# Mutating a nanobody against a GIY-YIG nuclease family protein

The target was a GIY-YIG nuclease family protein from an Acetobacteraceae bacterium.

Target sequence: MPSSGMGRYYPLTNEEISQAVKVTRPGAYALGHINKGSAFCVDYIGRSDADLADCLKKHAEAKQYPYFKFMCLKSAKAAFEKECNLYHDFKPDGNDKHPEDSKGNTKEKCPRCPKI

Starting nanobody, numbered sequentially along the chain: QVQLVETGGGLVQTGGSLRLSCKASGRTIDDYIMGWFRQAPGKERDFVAKISRLGRYTTYADSVKGRFTISRDNASNMVYLLMNNLKPEDTAVYYCAARDFYYGDLDEPGYVDYWGQGTQVTVSS

Modelled complex:
């Protein structure tokens, strides 16, 4: 099983997001569920280019996934690269598209494959 | 290389049901988004349905939603399309399609990596 490098998981609720994600920053996240062995299983990979907590709260409202992990990152570029690495490492079943670069920033490239 | 072979097409009356099967060979389908497209006479190939690698997520064209069900069995390398309440406008050649997960996006024919040969479905009045 690959490692996300994102630490612990949290229940995907507005309350838990507010407690865990206290700053307005870019970041990457994994959404998922807990298996019989109490391990977090990645179902969906995403990122935020600006406000990670806001993106996570939208997912909490959608109620598709019970848990999340996250990592705040220094820039939208770093978040895109982390998102790409997680996507390729985990092959998440909930994603149907490769991560897209930041709007209007064609210099961002996936570190793992040619973007199509 | 992945080879895809469809079976289960045929002639059926309006309101009837058919189940299409797609057998994959050459590679396992574990790392592929799988789907079905169809082509009516004189028209382009149109998206019908797709299913995620592990089968947990499905997407359907509006015209078939609620009537068609896509499923997959990775252990047997099979993909299925159960078609219920068939209508004359469902008449078409149906194609199994595969898209490498790394590239994603199985919504348009131009992104399909592998096609089957197709199976004819004809729905009579």
């Amino acid at each position: 099983m690959p490692s996300s490098g994102m630490g612990r998981y949290y229940p995907l609720t507005n309350e838990e997001i507010s407690q865990a994600v206290k700053v307005t920053r870019p970041g990457a996240y994994a959404l998922g569920h807990i298996n019989k062995g109490s391990a977090f299983c990645v179902d969906y990979i995403g990122r935020s280019d600006a406000d990670l907590a806001d993106c996570l709260k939208k997912h909490a409202e959608a109620k598709q996934y019970p848990y999340f992990k996250f990592m705040c990152l220094k820039s939208a570029k770093a978040a895109f690269e982390k998102e790409c690495n997680l996507y390729h490492d985990f092959k998440p079943d909930g994603n149907d598209k490769h991560p897209e670069d930041s709007k209007g920033n064609t210099k961002e490239k996936c570190p793992r494959c040619p973007k199509i | 290389q992945v080879q895809l072979v469809e079976t289960g097409g045929g002639l059926v009356q309006t309101g009837g049901s058919l189940r299409l099967s797609c057998k994959a060979s050459g590679r396992t389908i574990d790392d592929y988004i799988m789907g079905w497209f169809r082509q009516a006479p004189g028209k382009e190939r149109d998206f019908v349905a797709k299913i995620s690698r592990l089968g947990r997520y499905t997407t359907y064209a509006d015209s078939v939603k609620g009537r068609f069900t896509i499923s997959r069995d990775n252990a047997s390398n099979m993909v299925y399309l159960l078609m219920n309440n068939l209508k004359p406008e469902d008449t078409a050649v149906y194609y199994c399609a595969a898209r490498d997960f790394y590239y994603g996006d199985l919504d348009e024919p131009g992104y399909v990596d592998y096609w089957g040969q197709g199976t004819q479905v004809t729905v009579s009045s």

All structures and effects described here were predicted by computation, and none was measured in an experiment.

## E to K at position 108

Changing E to K at position 108, in the binder's CDR3 loop, was predicted to strengthen binding. Neither residue made a steady contact with the target, so contacts did not explain the gain, although the charge reversal may have acted at longer range. This variant became the running best.

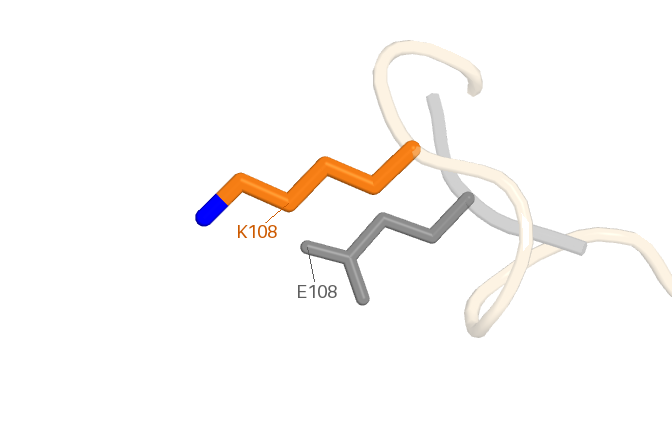
E to K at position 108, with the old side chain gray and the new one orange; target residues, blue in close-ups, are too distant to appear. Only one of the repeated predictions is pictured each time, with dashes for its possible hydrogen bonds; some don't hold up in repeat predictions, and the text doesn't count them.

## G to S at position 104

The mutation of G to S at position 104 in CDR3 was computed to be strongly unfavorable. The glycine had only grazed target D96 and K97, and with serine the binder could not be placed reliably. There may have been too little room for a side chain.

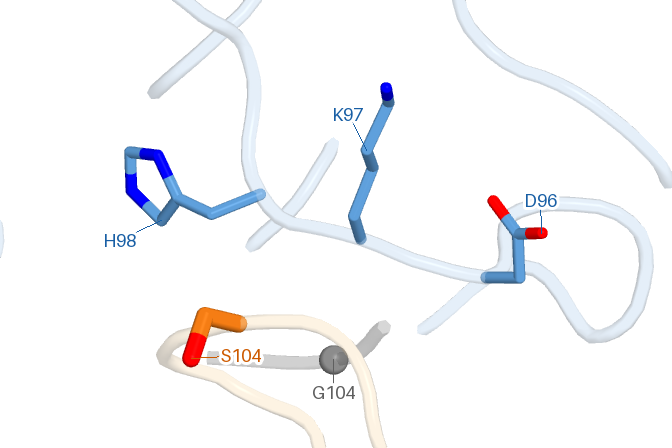
G to S at position 104, with target D96, K97 and H98.

## F to W at position 101

Going from F to W at position 101 in CDR3 was predicted to destabilize the complex severely. The phenylalanine had rested against target Y87, K91 and P92, while its backbone hydrogen-bonded to Y87. The variant gave no dependable bound structure. Tryptophan is also aromatic, but its larger ring may not have fitted this surface.

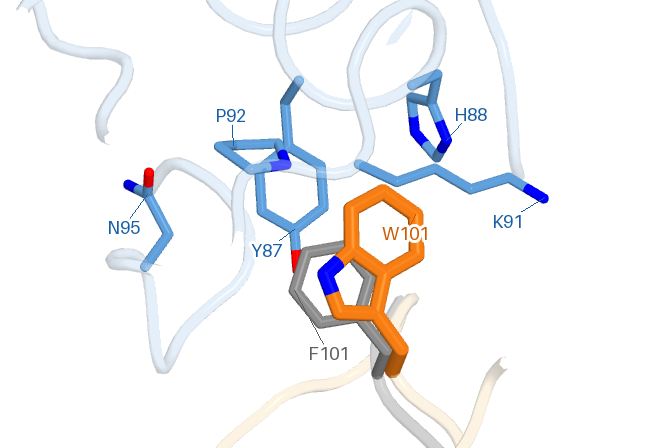
F to W at position 101, with target Y87, H88, K91, P92 and N95.

## K to F at position 50

In CDR2, K to F at position 50 was predicted to weaken binding greatly. The lysine had formed a salt bridge with target D96, which an uncharged ring cannot do. No clear binding mode emerged, plausibly because the aspartate had lost its positive partner.

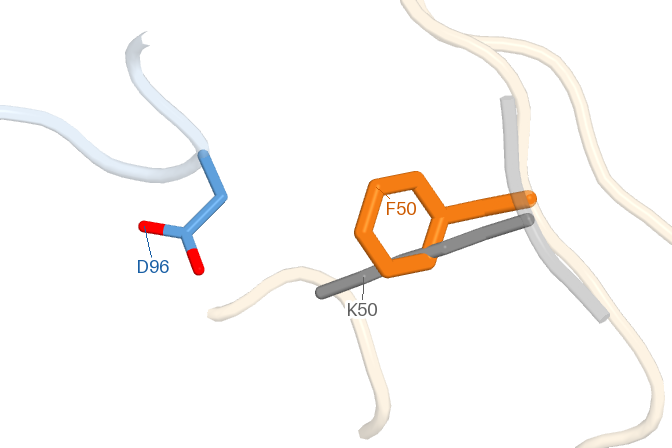
K to F at position 50, with target D96.

## G to D at position 104

The variant with G to D at position 104 was computed to be much less favorable than the running best. Where glycine had brushed target D96 and K97, aspartate left the arrangement of the complex uncertain. Any attraction to K97 was perhaps outweighed by added bulk or repulsion from D96.

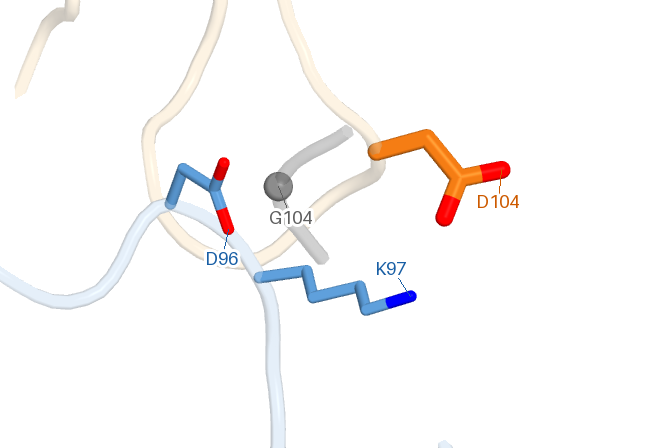
G to D at position 104, with target D96 and K97.

## G to N at position 104

Changing G to N at position 104 was predicted to destabilize the complex markedly, and no reliable structure was obtained. Since neutral and acidic replacements had all fared badly, charge alone was an unlikely cause. The loop probably needed glycine's small size or backbone freedom to pass beside target D96 and K97.

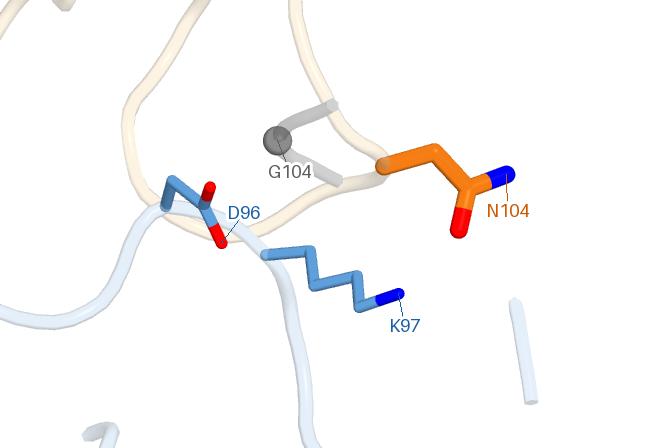
G to N at position 104, with target D96 and K97.

## I to A at position 33

In CDR1, I to A at position 33 was predicted to weaken binding sharply. The isoleucine had lain against target D96, and the variant had no well-defined position on the target. Trimming the side chain to a methyl group likely removed packing around the aspartate that binder K50 and D105 also engaged.

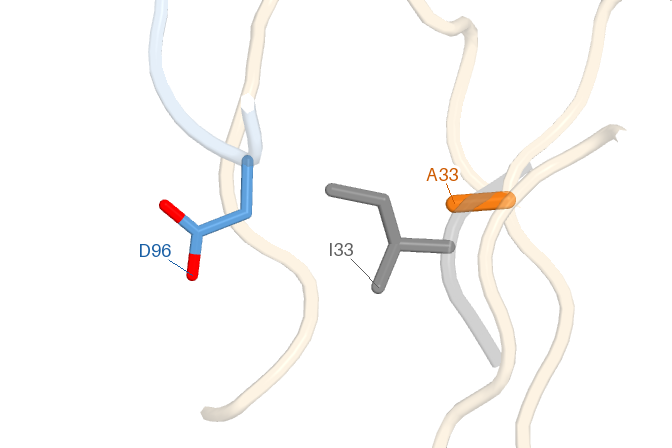
I to A at position 33, with target D96.

## Y to D at position 102

The mutation of Y to D at position 102 in CDR3 was computed to be favorable. Tyrosine had simply packed against target H88. Aspartate kept that packing, hydrogen-bonded to H88 and formed a salt bridge with target K91.

Elsewhere, binder D31 lost its own salt bridge to K91, and binder R56 stopped packing against target D93. A carboxylate able to engage both the histidine and the lysine apparently outweighed those losses. The running best now carried D102 and K108.

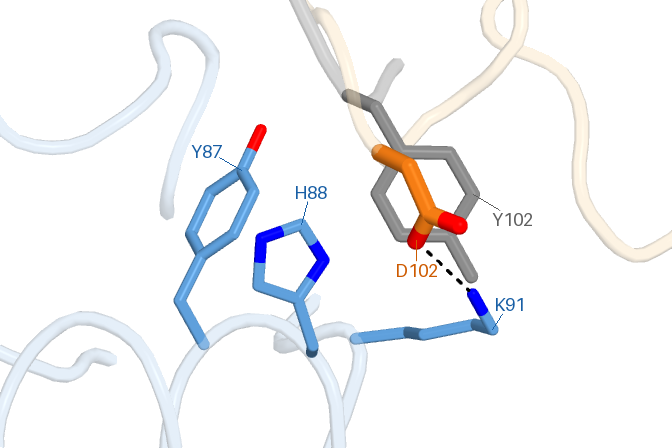
Y to D at position 102, with target Y87, H88 and K91.

## D to H at position 31

Changing D to H at position 31 in CDR1 left predicted binding essentially unchanged. The aspartate had still leaned on target K91, whereas histidine made no lasting contact. With binder D102 now supplying the salt bridge to K91, position 31 probably contributed little. The running best kept D31.

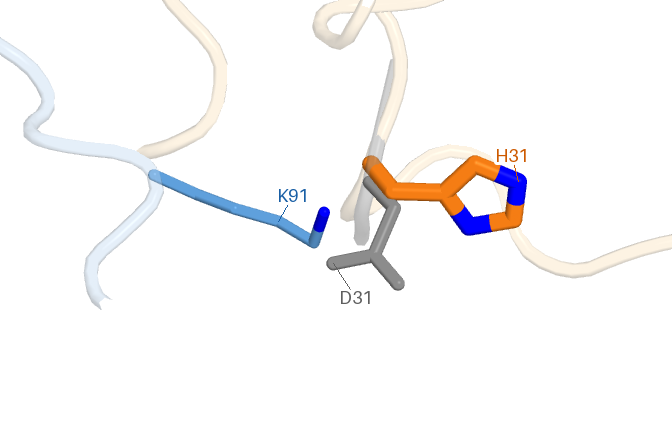
D to H at position 31, with target K91.

## R to S at position 53

A change of R to S at position 53 in CDR2 was predicted to destabilize the complex greatly. The arginine had packed along target K91 and hydrogen-bonded to its backbone, while its own backbone bonded to target D93. The variant could not be positioned with confidence. Serine was presumably too short to reproduce the contacts with K91.

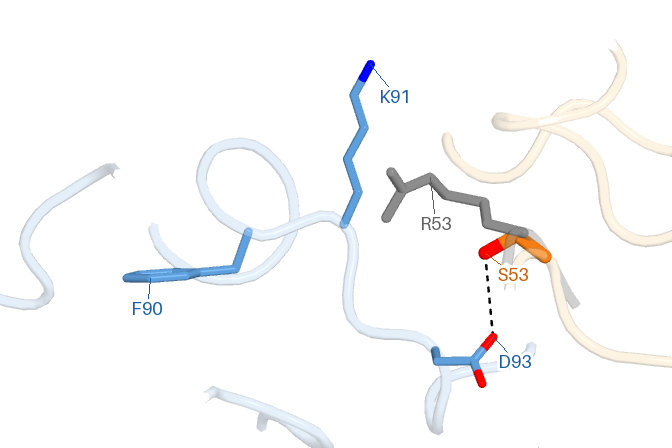
R to S at position 53, with target F90, K91 and D93.

## Y to I at position 103

In CDR3, Y to I at position 103 was computed to be highly unfavorable. Tyrosine had packed against target C113, while isoleucine only skimmed target H98. These contacts said little about why the penalty was so large. A nonpolar side chain that branches close to the backbone may have suited the loop poorly.

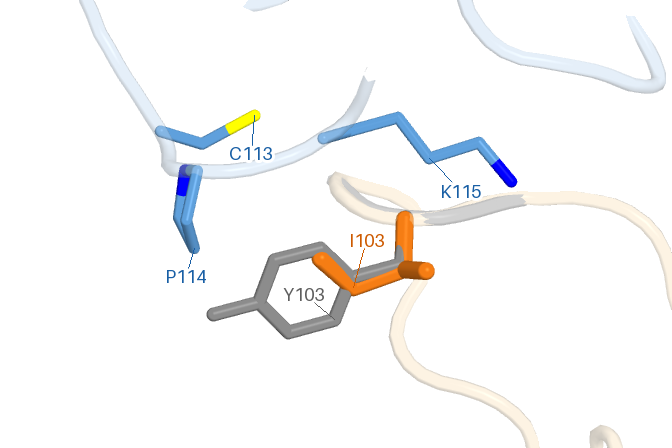
Y to I at position 103, with target C113, P114 and K115.

## S to N at position 52

The CDR2 mutation of S to N at position 52 was predicted to weaken binding substantially. Serine had packed against target D93 and hydrogen-bonded to it. Asparagine instead bonded to the backbone of target D93 and N95 and packed against D93 and D96. Binder Y103 also gained packing with target P114, and binder D107 a salt bridge with target K97.

A richer set of contacts thus did not guarantee a better prediction. The close fit of the small hydroxyl to D93 may have mattered more.

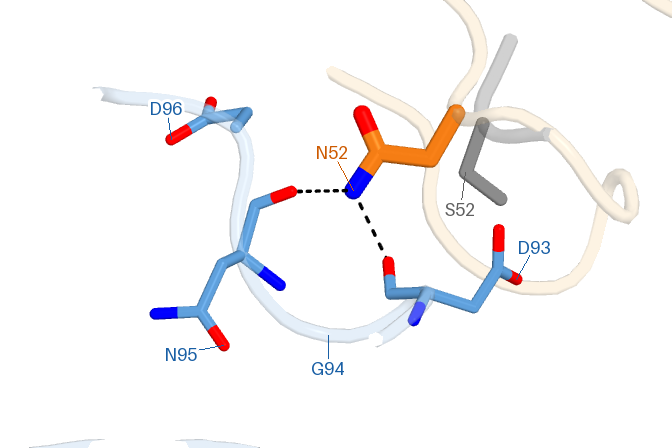
S to N at position 52, with target D93, G94, N95 and D96.

## Y to K at position 103

Changing Y to K at position 103 was predicted to stabilize the complex. Lysine gave up the tyrosine's packing against target C113 and made only glancing contact with target Y87 and H98, so that packing was evidently dispensable. Meanwhile, binder R56 regained its packing against target D93 and added a salt bridge to it, although binder D107 came close to the like-charged target D96.

The benefit may have been indirect, or a flexible, charged side chain may have suited this position in a way isoleucine did not. K103 joined D102 and K108 in the running best.

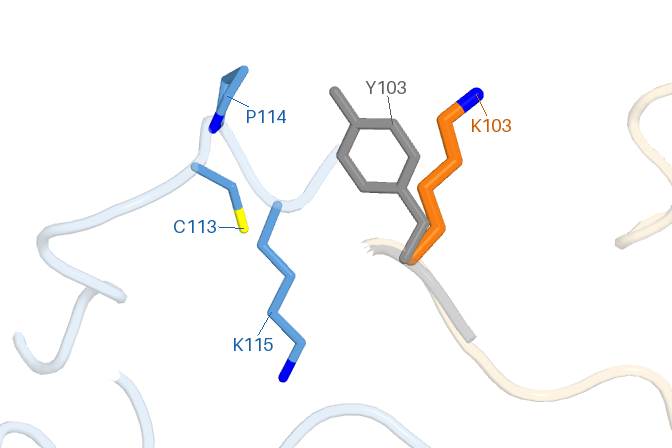
Y to K at position 103, with target C113, P114 and K115.

## F to I at position 101

The mutation of F to I at position 101 was predicted to weaken binding by a wide margin. In the running best, phenylalanine lay against target Y87, K91, P92 and N95. Isoleucine preserved the backbone hydrogen bond to Y87 but packed only against K91.

The salt bridges from binder R56 to target D93 and from binder D102 to target K91 also disappeared, while binder D31 recovered its bridge to K91. The flat ring seemed to fill this surface and support neighboring contacts.

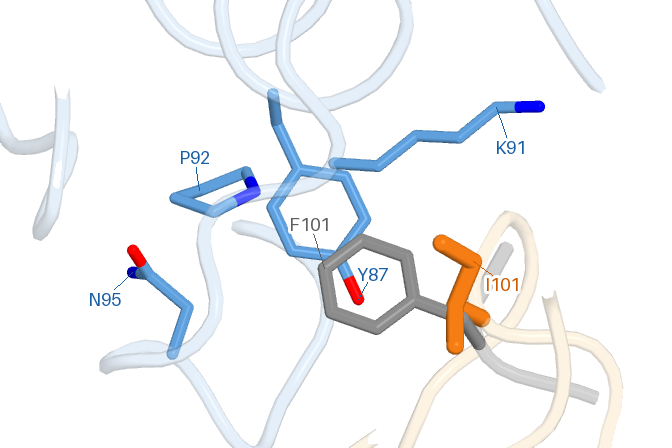
F to I at position 101, with target Y87, K91, P92 and N95.

## Y to F at position 57

In CDR2, Y to F at position 57 was computed to be roughly neutral. Both rings packed against target D93 and G94, and phenylalanine also reached target Y65. The hydroxyl therefore appeared to add little, and the running best retained Y57.

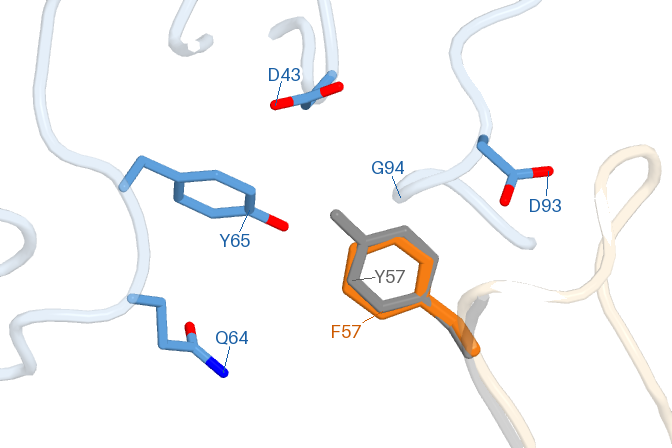
Y to F at position 57, with target D43, Q64, Y65, D93 and G94.

## K to Q at position 50

Going from K to Q at position 50 was predicted to destabilize the complex strongly. Lysine had both packed against target D96 and formed a salt bridge with it, and glutamine yielded no trustworthy placement. With polar and aromatic replacements both poorly tolerated, the positive charge was probably the feature that mattered.

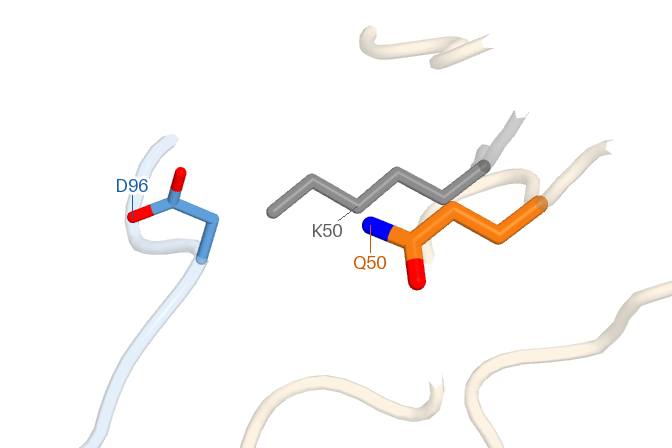
K to Q at position 50, with target D96.

## F to R at position 101

The change of F to R at position 101 was computed to be very unfavorable, leaving the binding mode unresolved. A flexible, charged side chain was likely a poor substitute for the ring against target Y87, K91, P92 and N95, and K91 may have repelled it. Together with tryptophan and isoleucine, this pointed to a need for phenylalanine's particular shape.

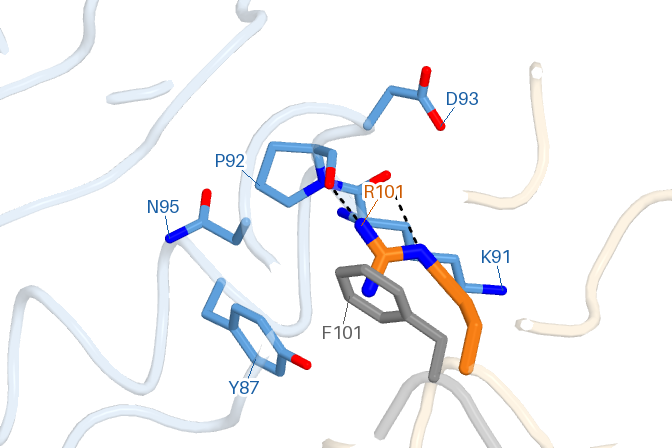
F to R at position 101, with target Y87, K91, P92, D93 and N95.

## S to Y at position 52

Changing S to Y at position 52 was predicted to weaken binding drastically. Serine had sat against target D93 and hydrogen-bonded to it, whereas tyrosine produced no convincing complex. As with asparagine, the larger side chain probably disturbed a close fit, even though it offered a hydroxyl of its own.

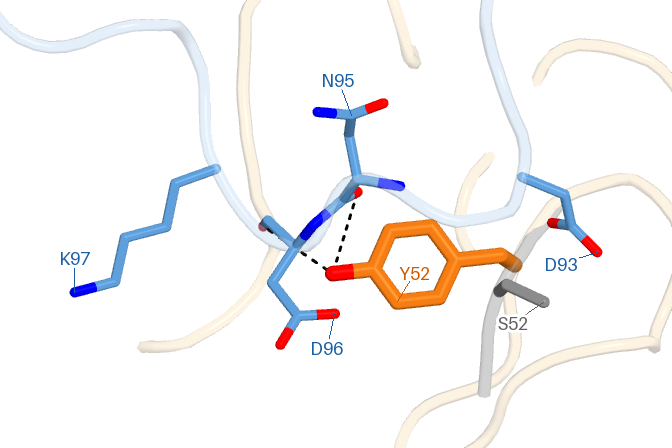
S to Y at position 52, with target D93, N95, D96 and K97.

## The best design and what the target wants

The best design combined Y to D at position 102, Y to K at position 103 and E to K at position 108. It was predicted to bind far more strongly than the starting nanobody, and its interface was modelled with confidence.

Final sequence: QVQLVETGGGLVQTGGSLRLSCKASGRTIDDYIMGWFRQAPGKERDFVAKISRLGRYTTYADSVKGRFTISRDNASNMVYLLMNNLKPEDTAVYYCAARDFDKGDLDKPGYVDYWGQGTQVTVSS

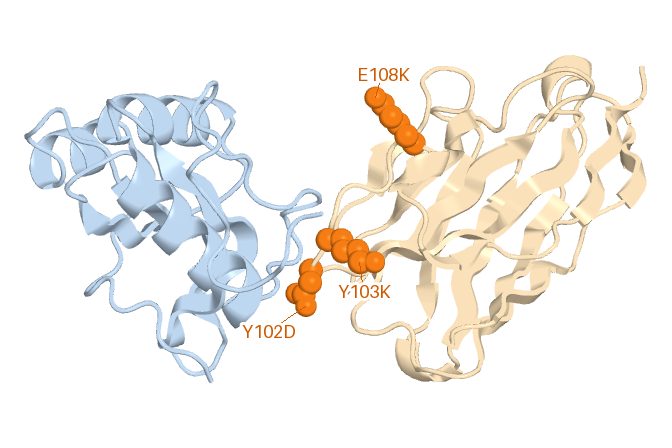
The whole final complex, with the target pale blue, the binder pale orange and the side chains that differ from the start as orange spheres.

The predictions favored a binder that gripped the target from Y87 to K97. Around target D96, they called for a positive charge at binder position 50, a sizeable nonpolar side chain at 33 and glycine at 104, next to the backbone hydrogen bond from binder D105. Target D93 was held by the small hydroxyl of binder S52, the backbones of R53, L54 and R56, and the charge of R56, which also paired with target D43. Either tyrosine or phenylalanine served at binder position 57.

Around target Y87, H88 and K91, the preferred binder residues were a long arginine at 53, phenylalanine at 101 and aspartate at 102. Lysines at 103 and 108 were favored despite little or no direct contact, and position 31 tolerated histidine.

The predictions argued against enlarging binder residues 52 or 104, neutralizing 50, shortening 33 or 53, reshaping 101 or placing isoleucine at 103.